The target is a cyclophilin-like fold protein from Staphylococcus, with the sequence: MELTMKEINNNEKYHNFSQNFSTNPQFMKQINKGDIMLYQDNCLVIFYKDFKTNIKYTPIGKINNMENLGIINHSSEITVSFKI

The starting design is an antibody Fv, numbered sequentially along each chain: VH: DVQLQESGPSLVKPSQTLSLTCSVTGDSVERRWWSWIRKFPGNRLEYMGFVDYGDGTIYNPSLKSRISITRDTSKNQYYLDLNSVTTEDTATYYCANYNLDYWGQGTLVTVSA VL: DIVLTQSPATLSVTPGNSVSLSCRASQSIDDFLHWYQQKSHESPRLLIKYASTLESGIPSRFSGSGSGTDFTLSINSVETEDFGMYFCQQSYTFPETFGGGTKLEIK

In silico complex, binder last:
């Protein structure tokens, strides 16, 4: 699956799905580079900075390749491929 | 260099809707989450709510039935509507980004008959 | 809602002296405590985020400390431009709340 992801808040990229997903919102307190979260029930988020937050997210996963995260910092829009 | 500017009426009558505009320059309104904050006489600050990148909103429960925050990406603006105002809503209103590190200059709104 | 209590309400100081401002939370907020300065007819200005992290562009004479419920803003060698209101703000639980402020004034 390939997604076009847009910049928000200078620390994350997001994609809004047209469908809703099951959620388990958690108070993360700390976000780390490479974290993948669901915001609310339809917004997939990839974080490319470490920071603290009071926003609840549903944890999805984590990106392991840190070189790609550096490229994310320099783009307003990226395309991300997901494999099952 | 993000700059925020509030605009709207300085005087509103009780029971009317207070409507304010925040004009954003130096960034696109769709690239951040945006907030409204107010400061009452006597230096009490109240966080009112914010709008996210999907037009989702989270409001202070004390205002939930009266407040609406919306945005217009084509004008690079976002808005506050506060319904059914009373004299207790007299305050200086600020727009700000979600992280509260960029603030507008504030606009005083007086609610008076 | 989390209540933040600032003390003292007013602090008079001669320029060049050092001061400390207190903020106490009604429950633990870890380090989710931020400090703002507001001068007359200006908007609030973020000074310190997450209890102790100095915001970019803020003079190093400002510092913050604390965690849990007790927090301190310190100003080493107060300058004349430092007079004004100081607010703490918590972001641990929505709605975010502010303290009642401390007025820093010339002695």
């Amino acid at each position: 699956m390939e997604l076009t992801m847009k910049e928000i808040n200078n620390n994350e990229k997001y994609h809004n799905f047209s469908q809703n997903f099951s959620t388990n919102p958690q108070f993360m307190k700390q976000i780390n580079k490479g974290d993948i979260m669901l915001y609310q029930d339809n917004c997939l988020v990839i974080f490319y900075k470490d920071f603290k937050t009071n926003i609840k997210y549903t944890p999805i996963g984590k990106i392991n390749n840190m070189e790609n995260l550096g490229i994310i910092n320099h783009s307003s829009e990226i395309t991300v491929s997901f494999k099952i | 260099d993000v700059q925020l500017q509030e605009s709207g009426p300085s005087l509103v009558k009780p029971s009317q809707t207070l409507s304010l505009t925040c004009s954003v320059t130096g960034d696109s309104v769709e690239r951040r989450w945006w907030s409204w904050i107010r400061k009452f006489p006597g230096n009490r600050l109240e966080y009112m709510g914010f709008v996210d990148y999907g037009d989702g909103t989270i409001y202070n429960p004390s205002l939930k039935s009266r407040i609406s925050i919306t945005r217009d990406t084509s004008k690079n603006q976002y808005y506050l509507d506060l319904n059914s105002v009373t004299t207790e809503d007299t305050a200086t209103y600020y727009c700000a980004n979600y992280n509260l590190d960029y603030w507008g200059q504030g606009t005083l709104v007086t609610v008076s008959a | 809602d989390i209540v933040l209590t600032q003390s003292p309400a007013t602090l008079s100081v001669t320029p060049g002296n050092s001061v400390s401002l207190s903020c106490r939370a009604s429950q633990s907020i870890d380090d989710f405590l931020h400090w703002y300065q507001q001068k007359s007819h200006e908007s609030p200005r973020l000074l310190i985020k997450y209890a102790s992290t100095l915001e970019s562009g803020i003079p190093s004479r400002f510092s913050g400390s604390g965690s849990g419920t007790d927090f301190t803003l310190s100003i080493n060698s107060v300058e004349t431009e430092d007079f004004g209101m100081y607010f703490c703000q918590q972001s641990y639980t929505f709605p975010e709340t502010f303290g009642g402020g401390t007025k820093l004034e010339i002695k």

All structures and binding effects described here are computed predictions, not measurements.

The first variant carries heavy-chain W33Y in CDR-H1, where Trp33 lies against target Ile8, Asn9, Tyr39 and Ile55 and hydrogen-bonds to Asn9 through its backbone. With this substitution, predicted binding rises, and the variant becomes the best design so far. Tyr33 keeps the backbone bond and all the packing except that with Tyr39. A smaller aromatic ring may fit this surface more comfortably, although no new contact accounts for the gain.

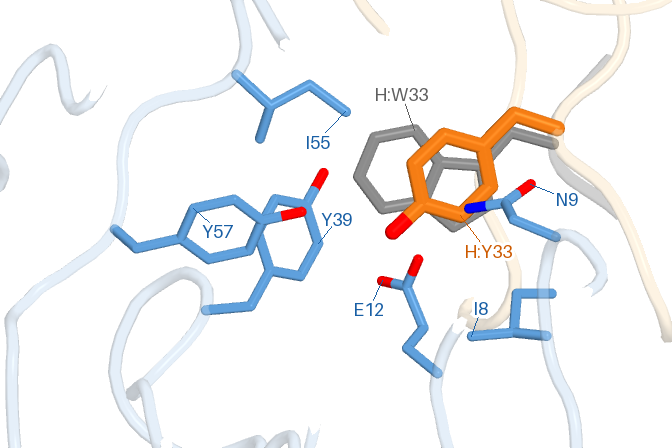
Heavy-chain W33Y, with the old side chain in gray, the new one in orange, and target residues including Ile8, Asn9, Tyr39 and Ile55 in blue. Dashes in these pictures mark polar contacts in a single prediction; the text counts only contacts that most of the models share.

Light-chain D30I replaces a CDR-L1 aspartate that forms a salt bridge with target Lys29. The variant is predicted to bind more loosely than the best design so far, so Asp30 stays. Ile30 still rests against the lysine, but nonpolar contact probably cannot make up for the lost pairing of charges.

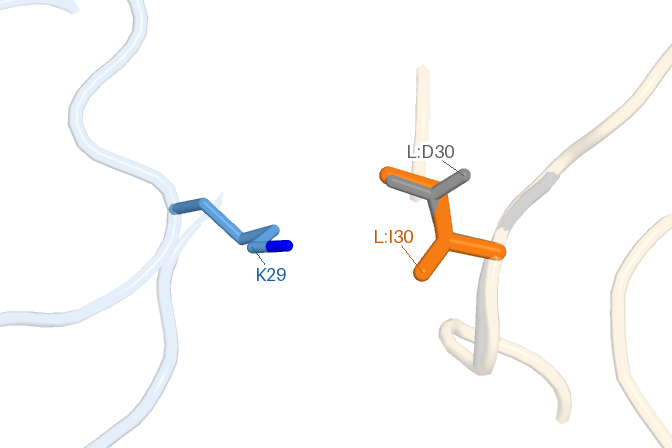
Light-chain D30I beside target Lys29.

The next variant is heavy-chain R31M + light-chain F32M + Y92I. Arg31 in CDR-H1 contacts target Glu7 and shares a backbone hydrogen bond with Asn9. Phe32 in CDR-L1 meets target Phe27, Lys29, Thr53 and Asn54, while Tyr92 in CDR-L3 meets Phe27 and Lys29. Incorporating these substitutions is expected to reduce affinity, and none is kept. Met31 preserves the arginine's contacts, but Met32 loses Thr53 and Ile92 loses Lys29, which gains a salt bridge with light-chain Asp31. Removing two aromatic rings is a plausible cause, though the individual effects cannot be separated.

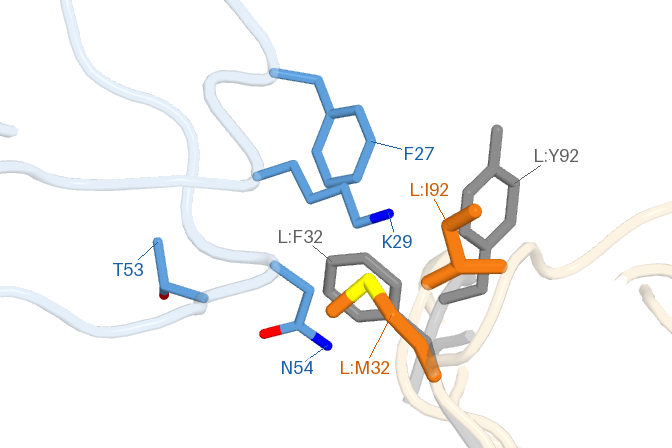
Light-chain F32M + Y92I with target Phe27, Lys29, Thr53 and Asn54.

Heavy-chain Y98S alters CDR-H3, where Tyr98 hydrogen-bonds to target Asn54 and leans on Ile55. Where this substitution is made, computed affinity falls sharply, and Tyr98 is retained. The complex cannot be modelled reliably, so the new contacts are unknown. Serine is presumably too short to reach the same partners.

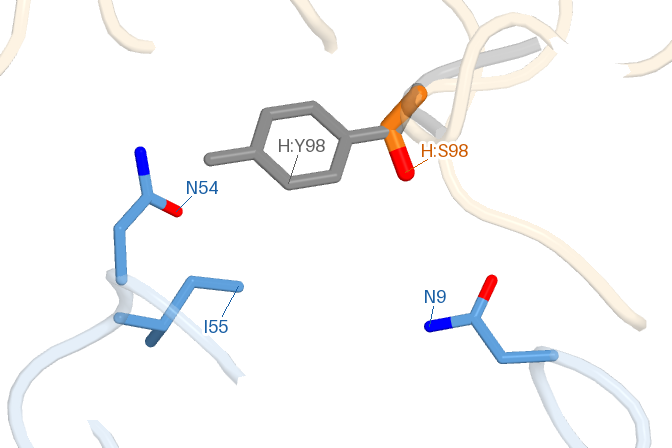
Heavy-chain Y98S with target Asn9, Asn54 and Ile55.

Heavy-chain G54N + light-chain S91T + Y92D spans CDR-H2 and CDR-L3. Gly54 has no consistent target contact, the backbone of Ser91 hydrogen-bonds to target Asn54, and Tyr92 covers target Phe27 and Lys29. The prediction is that this combination greatly weakens binding, and it is discarded. No dependable binding arrangement emerges. Exchanging a ring for a charged group beside Phe27 could be costly, but any of the three substitutions may contribute.

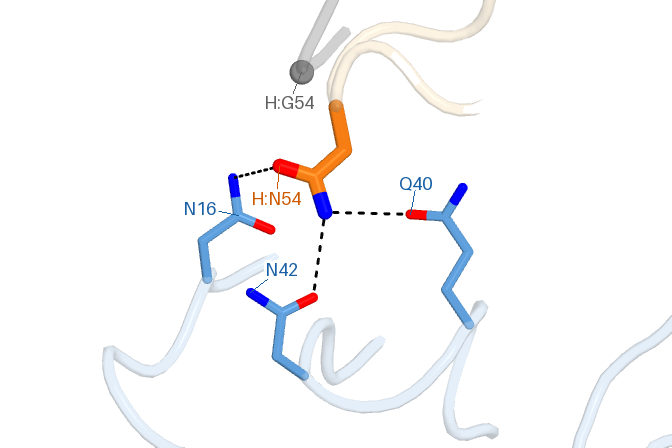
Heavy-chain G54N with target Asn16, Gln40 and Asn42.

Light-chain Y50D changes a CDR-L2 tyrosine that lies along target Lys52 and hydrogen-bonds to its backbone. This amounts to a downgrade in predicted binding, and Tyr50 stays. Asp50 still touches Lys52, but the hydrogen bond is gone and no salt bridge replaces it. Heavy-chain Arg31 also loses contact with target Glu7. The tyrosine's reach seems to matter more here than a complementary charge.

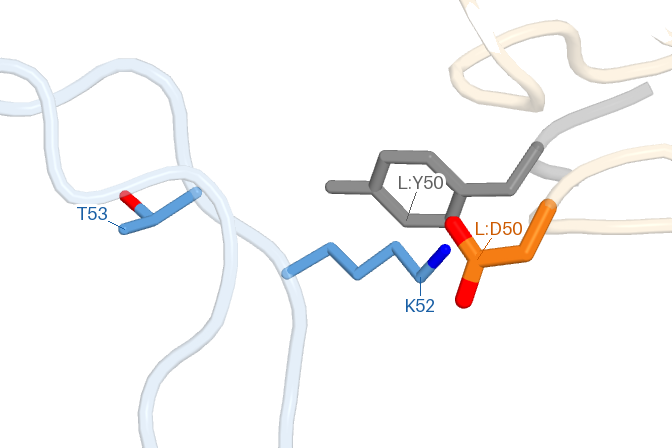
Light-chain Y50D beside target Lys52 and Thr53.

Heavy-chain Y33H replaces the tyrosine that now contacts target Ile8, Asn9 and Ile55 and makes a backbone hydrogen bond to Asn9. Given this substitution, modelled binding drops steeply, so Tyr33 is kept. The antibody cannot be placed on the target with confidence. Histidine may be too small and polar for the two isoleucines, which would put a limit on how far this ring can usefully shrink.

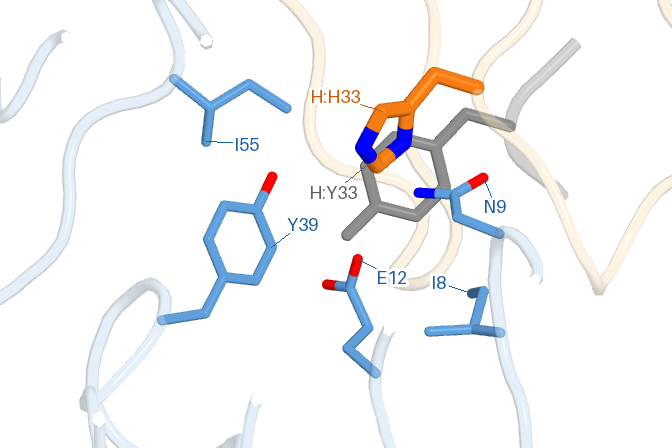
Heavy-chain Y33H with target Ile8, Asn9, Tyr39 and Ile55.

Heavy-chain Y53F + light-chain F32H + Y92L changes three aromatic residues. Tyr53 in CDR-H2 sits among target Ile8, Tyr14, Asn16, Tyr39 and Cys43 and hydrogen-bonds to Asn16. Phe32 and Tyr92 share target Phe27 and Lys29, and Phe32 also reaches Thr53 and Asn54. The variant is predicted to bind far more loosely than the best design so far and is dropped. Its structure is too uncertain to assign contacts. Losing the Tyr53 hydroxyl and disturbing the packing around Phe27 are both possible causes.

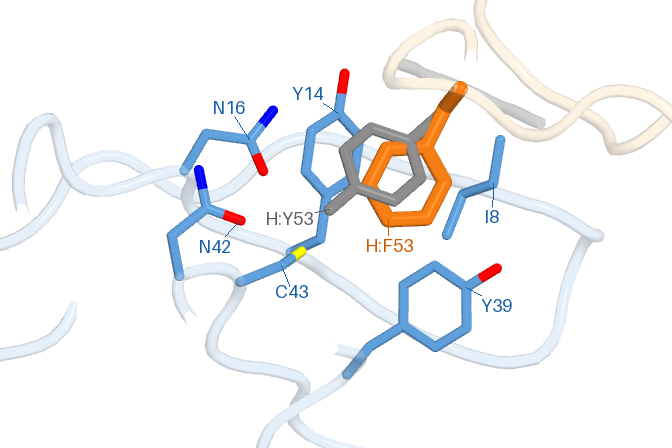
Heavy-chain Y53F among target Ile8, Tyr14, Asn16, Tyr39 and Cys43.

Light-chain E96I replaces a CDR-L3 glutamate that hydrogen-bonds to target Asn54. Incorporating it is expected to lower affinity, and Glu96 remains. Ile96 only grazes Asn54, and light-chain Phe32 loses contact with target Thr53. The asparagine amide probably needs a polar partner, which a hydrocarbon side chain cannot supply.

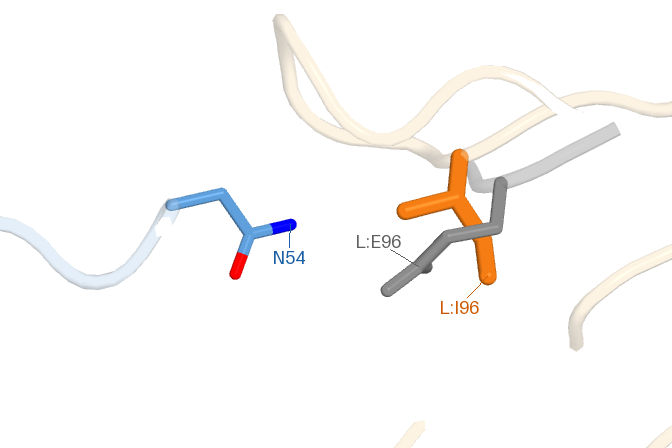
Light-chain E96I beside target Asn54.

Heavy-chain Y98N returns to the tyrosine that bonds to target Asn54 and rests on Ile55. Where this substitution is made, predicted affinity declines, and the variant is set aside. Asn98 makes no hydrogen bond to the target and scarcely reaches Ile55, while heavy-chain Arg31 parts from target Glu7. As with serine, polarity appears insufficient without length.

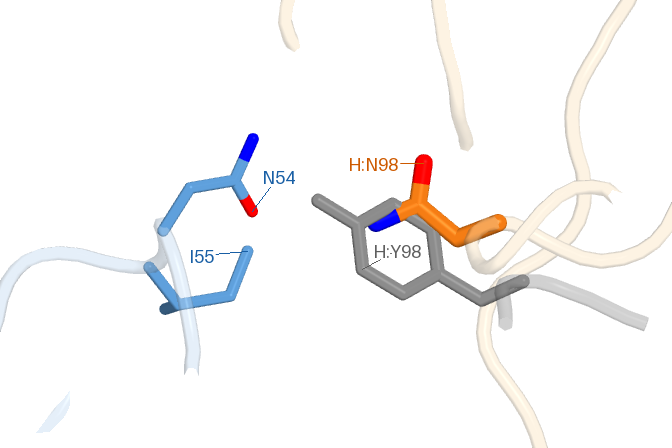
Heavy-chain Y98N with target Asn54 and Ile55.

Heavy-chain G54N + G56N + Y98K changes two CDR-H2 glycines that lack stable target contacts, together with the same tyrosine at target Asn54 and Ile55. The prediction is that this combination strengthens binding, and it becomes the best design so far. Heavy-chain Asn54 hydrogen-bonds to target Asn16, and heavy-chain Asn56 brushes target Gln40. Lys98 reproduces the tyrosine's hydrogen bond and packing, probably because it too carries a polar tip on a long, largely nonpolar body. Heavy-chain Tyr33 loses contact with target Ile8. The added bond to Asn16 may help, but the gain can only be assigned to the set.

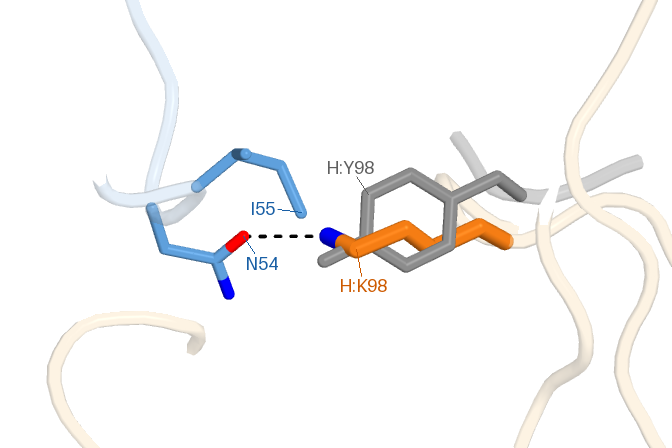
Heavy-chain Y98K with target Asn54 and Ile55.

Heavy-chain D52S alters a CDR-H2 aspartate that touches and hydrogen-bonds to target Tyr39. The result is a step down in computed binding, so Asp52 stays. Ser52 keeps both interactions, and heavy-chain Tyr33 gains a backbone hydrogen bond to target Asn9, but light-chain Phe32 loses target Phe27 and Thr53. The local contacts do not explain the outcome, though the distant losses suggest a shift in how the antibody sits.

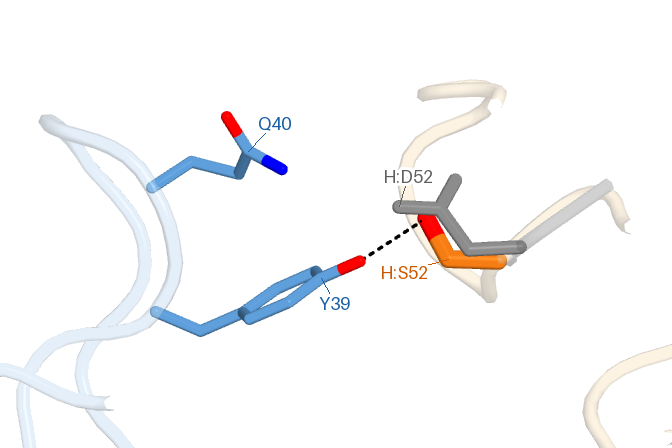
Heavy-chain D52S beside target Tyr39 and Gln40.

Light-chain Y92S replaces the tyrosine that covers target Phe27 and Lys29 and, in the current design, also hydrogen-bonds to Lys29. Predicted binding drops with this substitution, and Tyr92 is retained. Ser92 keeps only a marginal contact with Phe27. Because position 92 changes alone here, the result supports a role for the large ring and its far-reaching hydroxyl.

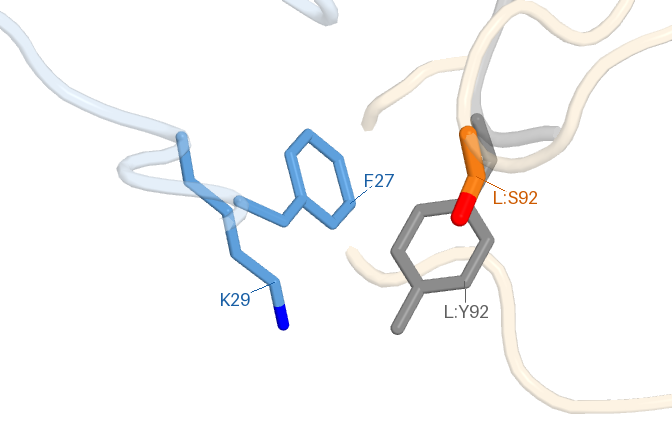
Light-chain Y92S with target Phe27 and Lys29.

Heavy-chain Y33W + N54G + N56G restores three starting residues while leaving Lys98 in place. Beforehand, Tyr33 contacts target Asn9 and Ile55, heavy-chain Asn54 bonds to target Asn16, and Asn56 lightly touches target Gln40. The variant is modelled as a looser binder than the best design so far and is not adopted. Trp33 adds contact with target Ile8 and Tyr39 and a backbone bond to Asn9, while the glycines give up the Asn16 bond and the touch on Gln40. Tyr33 and the two asparagines thus appear useful as a group, despite tryptophan's wider coverage.

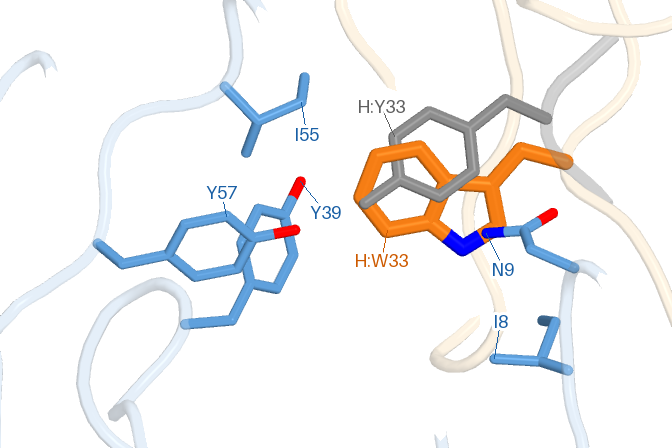
Heavy-chain Y33W with target Ile8, Asn9, Tyr39 and Ile55.

Heavy-chain D52E lengthens the acidic side chain that touches and hydrogen-bonds to target Tyr39. Incorporating it is predicted to reduce affinity, and Asp52 is again kept. Glu52 holds on to Tyr39 and adds a hydrogen bond to target Gln40, while heavy-chain Tyr33 gains contact with target Ile8 and a backbone bond to Asn9. These additions do not explain the decline. The longer, more flexible side chain may carry a cost in strain or ordering.

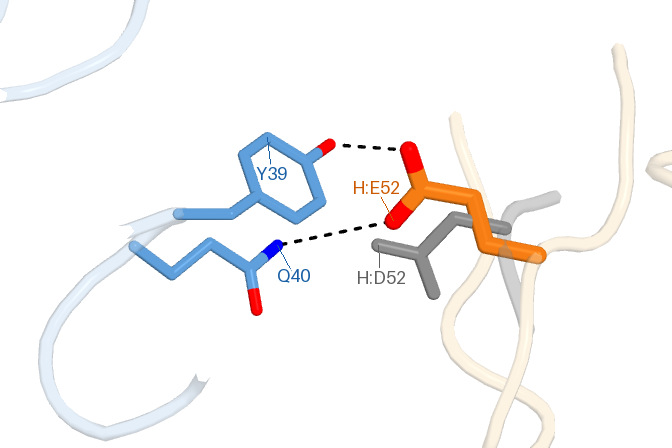
Heavy-chain D52E beside target Tyr39 and Gln40.

Light-chain F32Y adds a hydroxyl to the ring that lies against target Phe27, Lys29 and Thr53. Where this substitution is made, computed affinity falls steeply, and Phe32 stays. Tyr32 contacts target Phe27, Thr53 and Asn54 and hydrogen-bonds to the backbones of Lys29 and Thr53, but neither it nor light-chain Tyr92 now packs against Lys29. Accommodating the hydroxyl and stripping it of water may cost more than the new bonds return.

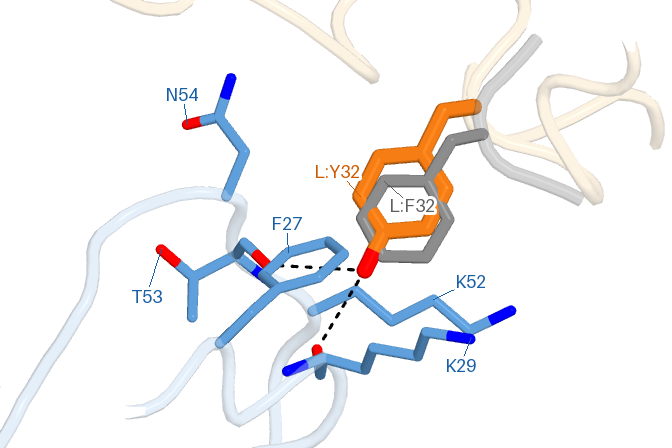
Light-chain F32Y among target Phe27, Lys29, Thr53 and Asn54.

Heavy-chain R31Y + R32Y + Y33H rewrites a stretch of CDR-H1. Arg31 shares a backbone hydrogen bond with target Asn9, Arg32 skims target Ile8, Asn9 and Asn10, and Tyr33 contacts Asn9 and Ile55. The combination is a downgrade in predicted binding and is not carried forward. Tyr31 keeps the backbone bond and meets target Glu7 and His74, Tyr32 rests on Asn9, and His33 bonds to Asn9 and touches target Tyr39. Heavy-chain Asp27 also touches and bonds to His74, and heavy-chain Asp52 bonds to target Gln40. Position 33 loses Ile55, however, which may outweigh these gains and would fit the earlier result for Y33H alone.

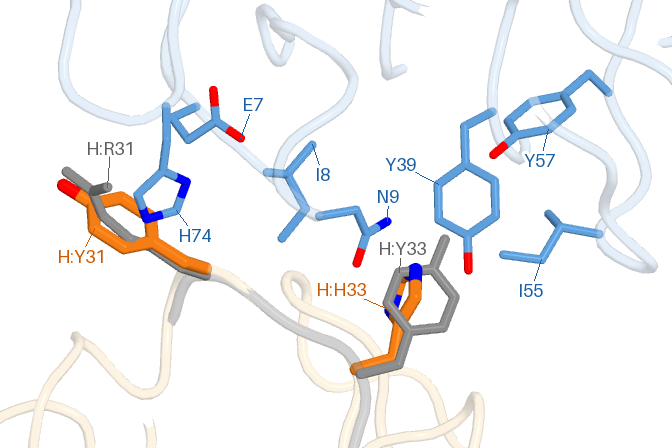
Heavy-chain R31Y + Y33H with target Glu7, Asn9, Tyr39, Ile55 and His74.

Heavy-chain Y53H replaces the CDR-H2 tyrosine that now sits against target Ile8, Tyr14, Tyr39 and Cys43. The prediction is that this substitution strengthens binding, and the variant becomes the best design so far. His53 keeps Ile8, Tyr14 and Tyr39 but no longer reaches Cys43, while heavy-chain Tyr33 regains target Ile8 and its backbone bond to Asn9. The smaller ring may let the neighbouring CDR-H1 loop settle more closely on the target.

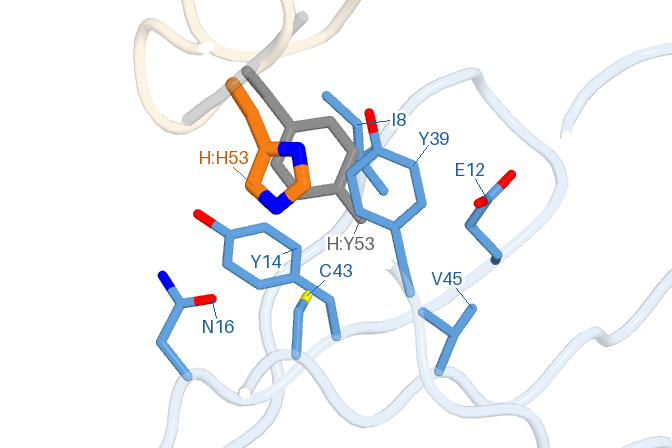
Heavy-chain Y53H among target Ile8, Tyr14, Tyr39 and Cys43.

The best design overall carries heavy-chain W33Y + Y53H + G54N + G56N + Y98K with an unchanged light chain. Its interface is modelled with confidence, and it is predicted to bind far better than the starting design. Its sequence is: VH: DVQLQESGPSLVKPSQTLSLTCSVTGDSVERRYWSWIRKFPGNRLEYMGFVDHNDNTIYNPSLKSRISITRDTSKNQYYLDLNSVTTEDTATYYCANKNLDYWGQGTLVTVSA VL: DIVLTQSPATLSVTPGNSVSLSCRASQSIDDFLHWYQQKSHESPRLLIKYASTLESGIPSRFSGSGSGTDFTLSINSVETEDFGMYFCQQSYTFPETFGGGTKLEIK

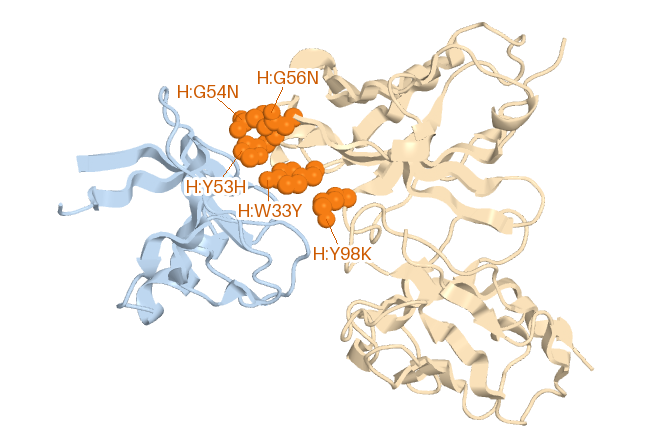
The final complex, with the target in pale blue, the binder in pale orange and the side chains that differ from the start as orange spheres.

Against this target, the predictions favor carefully sized rings on the surface formed by target Ile8, Asn9, Tyr14, Tyr39 and Ile55. Heavy-chain position 33 does better with tyrosine than with tryptophan or histidine, and position 53 does better with histidine than with tyrosine. Heavy-chain Asp52 is preferred to serine or glutamate as the partner of target Tyr39, while position 31 holds target Asn9 through its backbone. Heavy-chain position 98 appears to need a long side chain with a polar tip, such as lysine or tyrosine, to engage both target Asn54 and Ile55. Asparagine at heavy-chain position 54 offers a bond to target Asn16, although its benefit, like that of heavy-chain Asn56, is seen only in combination.

On the light chain, the predictions favor keeping Phe32 and Tyr92 against target Phe27 and Lys29, Asp30 and Asp31 opposite target Lys29 and Lys52, and Tyr50 within reach of the Lys52 backbone. Light-chain Glu96 and the Ser91 backbone supply polar partners for target Asn54. The changes to avoid are shortening side chains that must span the interface, replacing charged partners with nonpolar ones, and adding a hydroxyl to light-chain Phe32. Extra contacts alone are a poor guide, since several variants gain hydrogen bonds and still lose predicted affinity.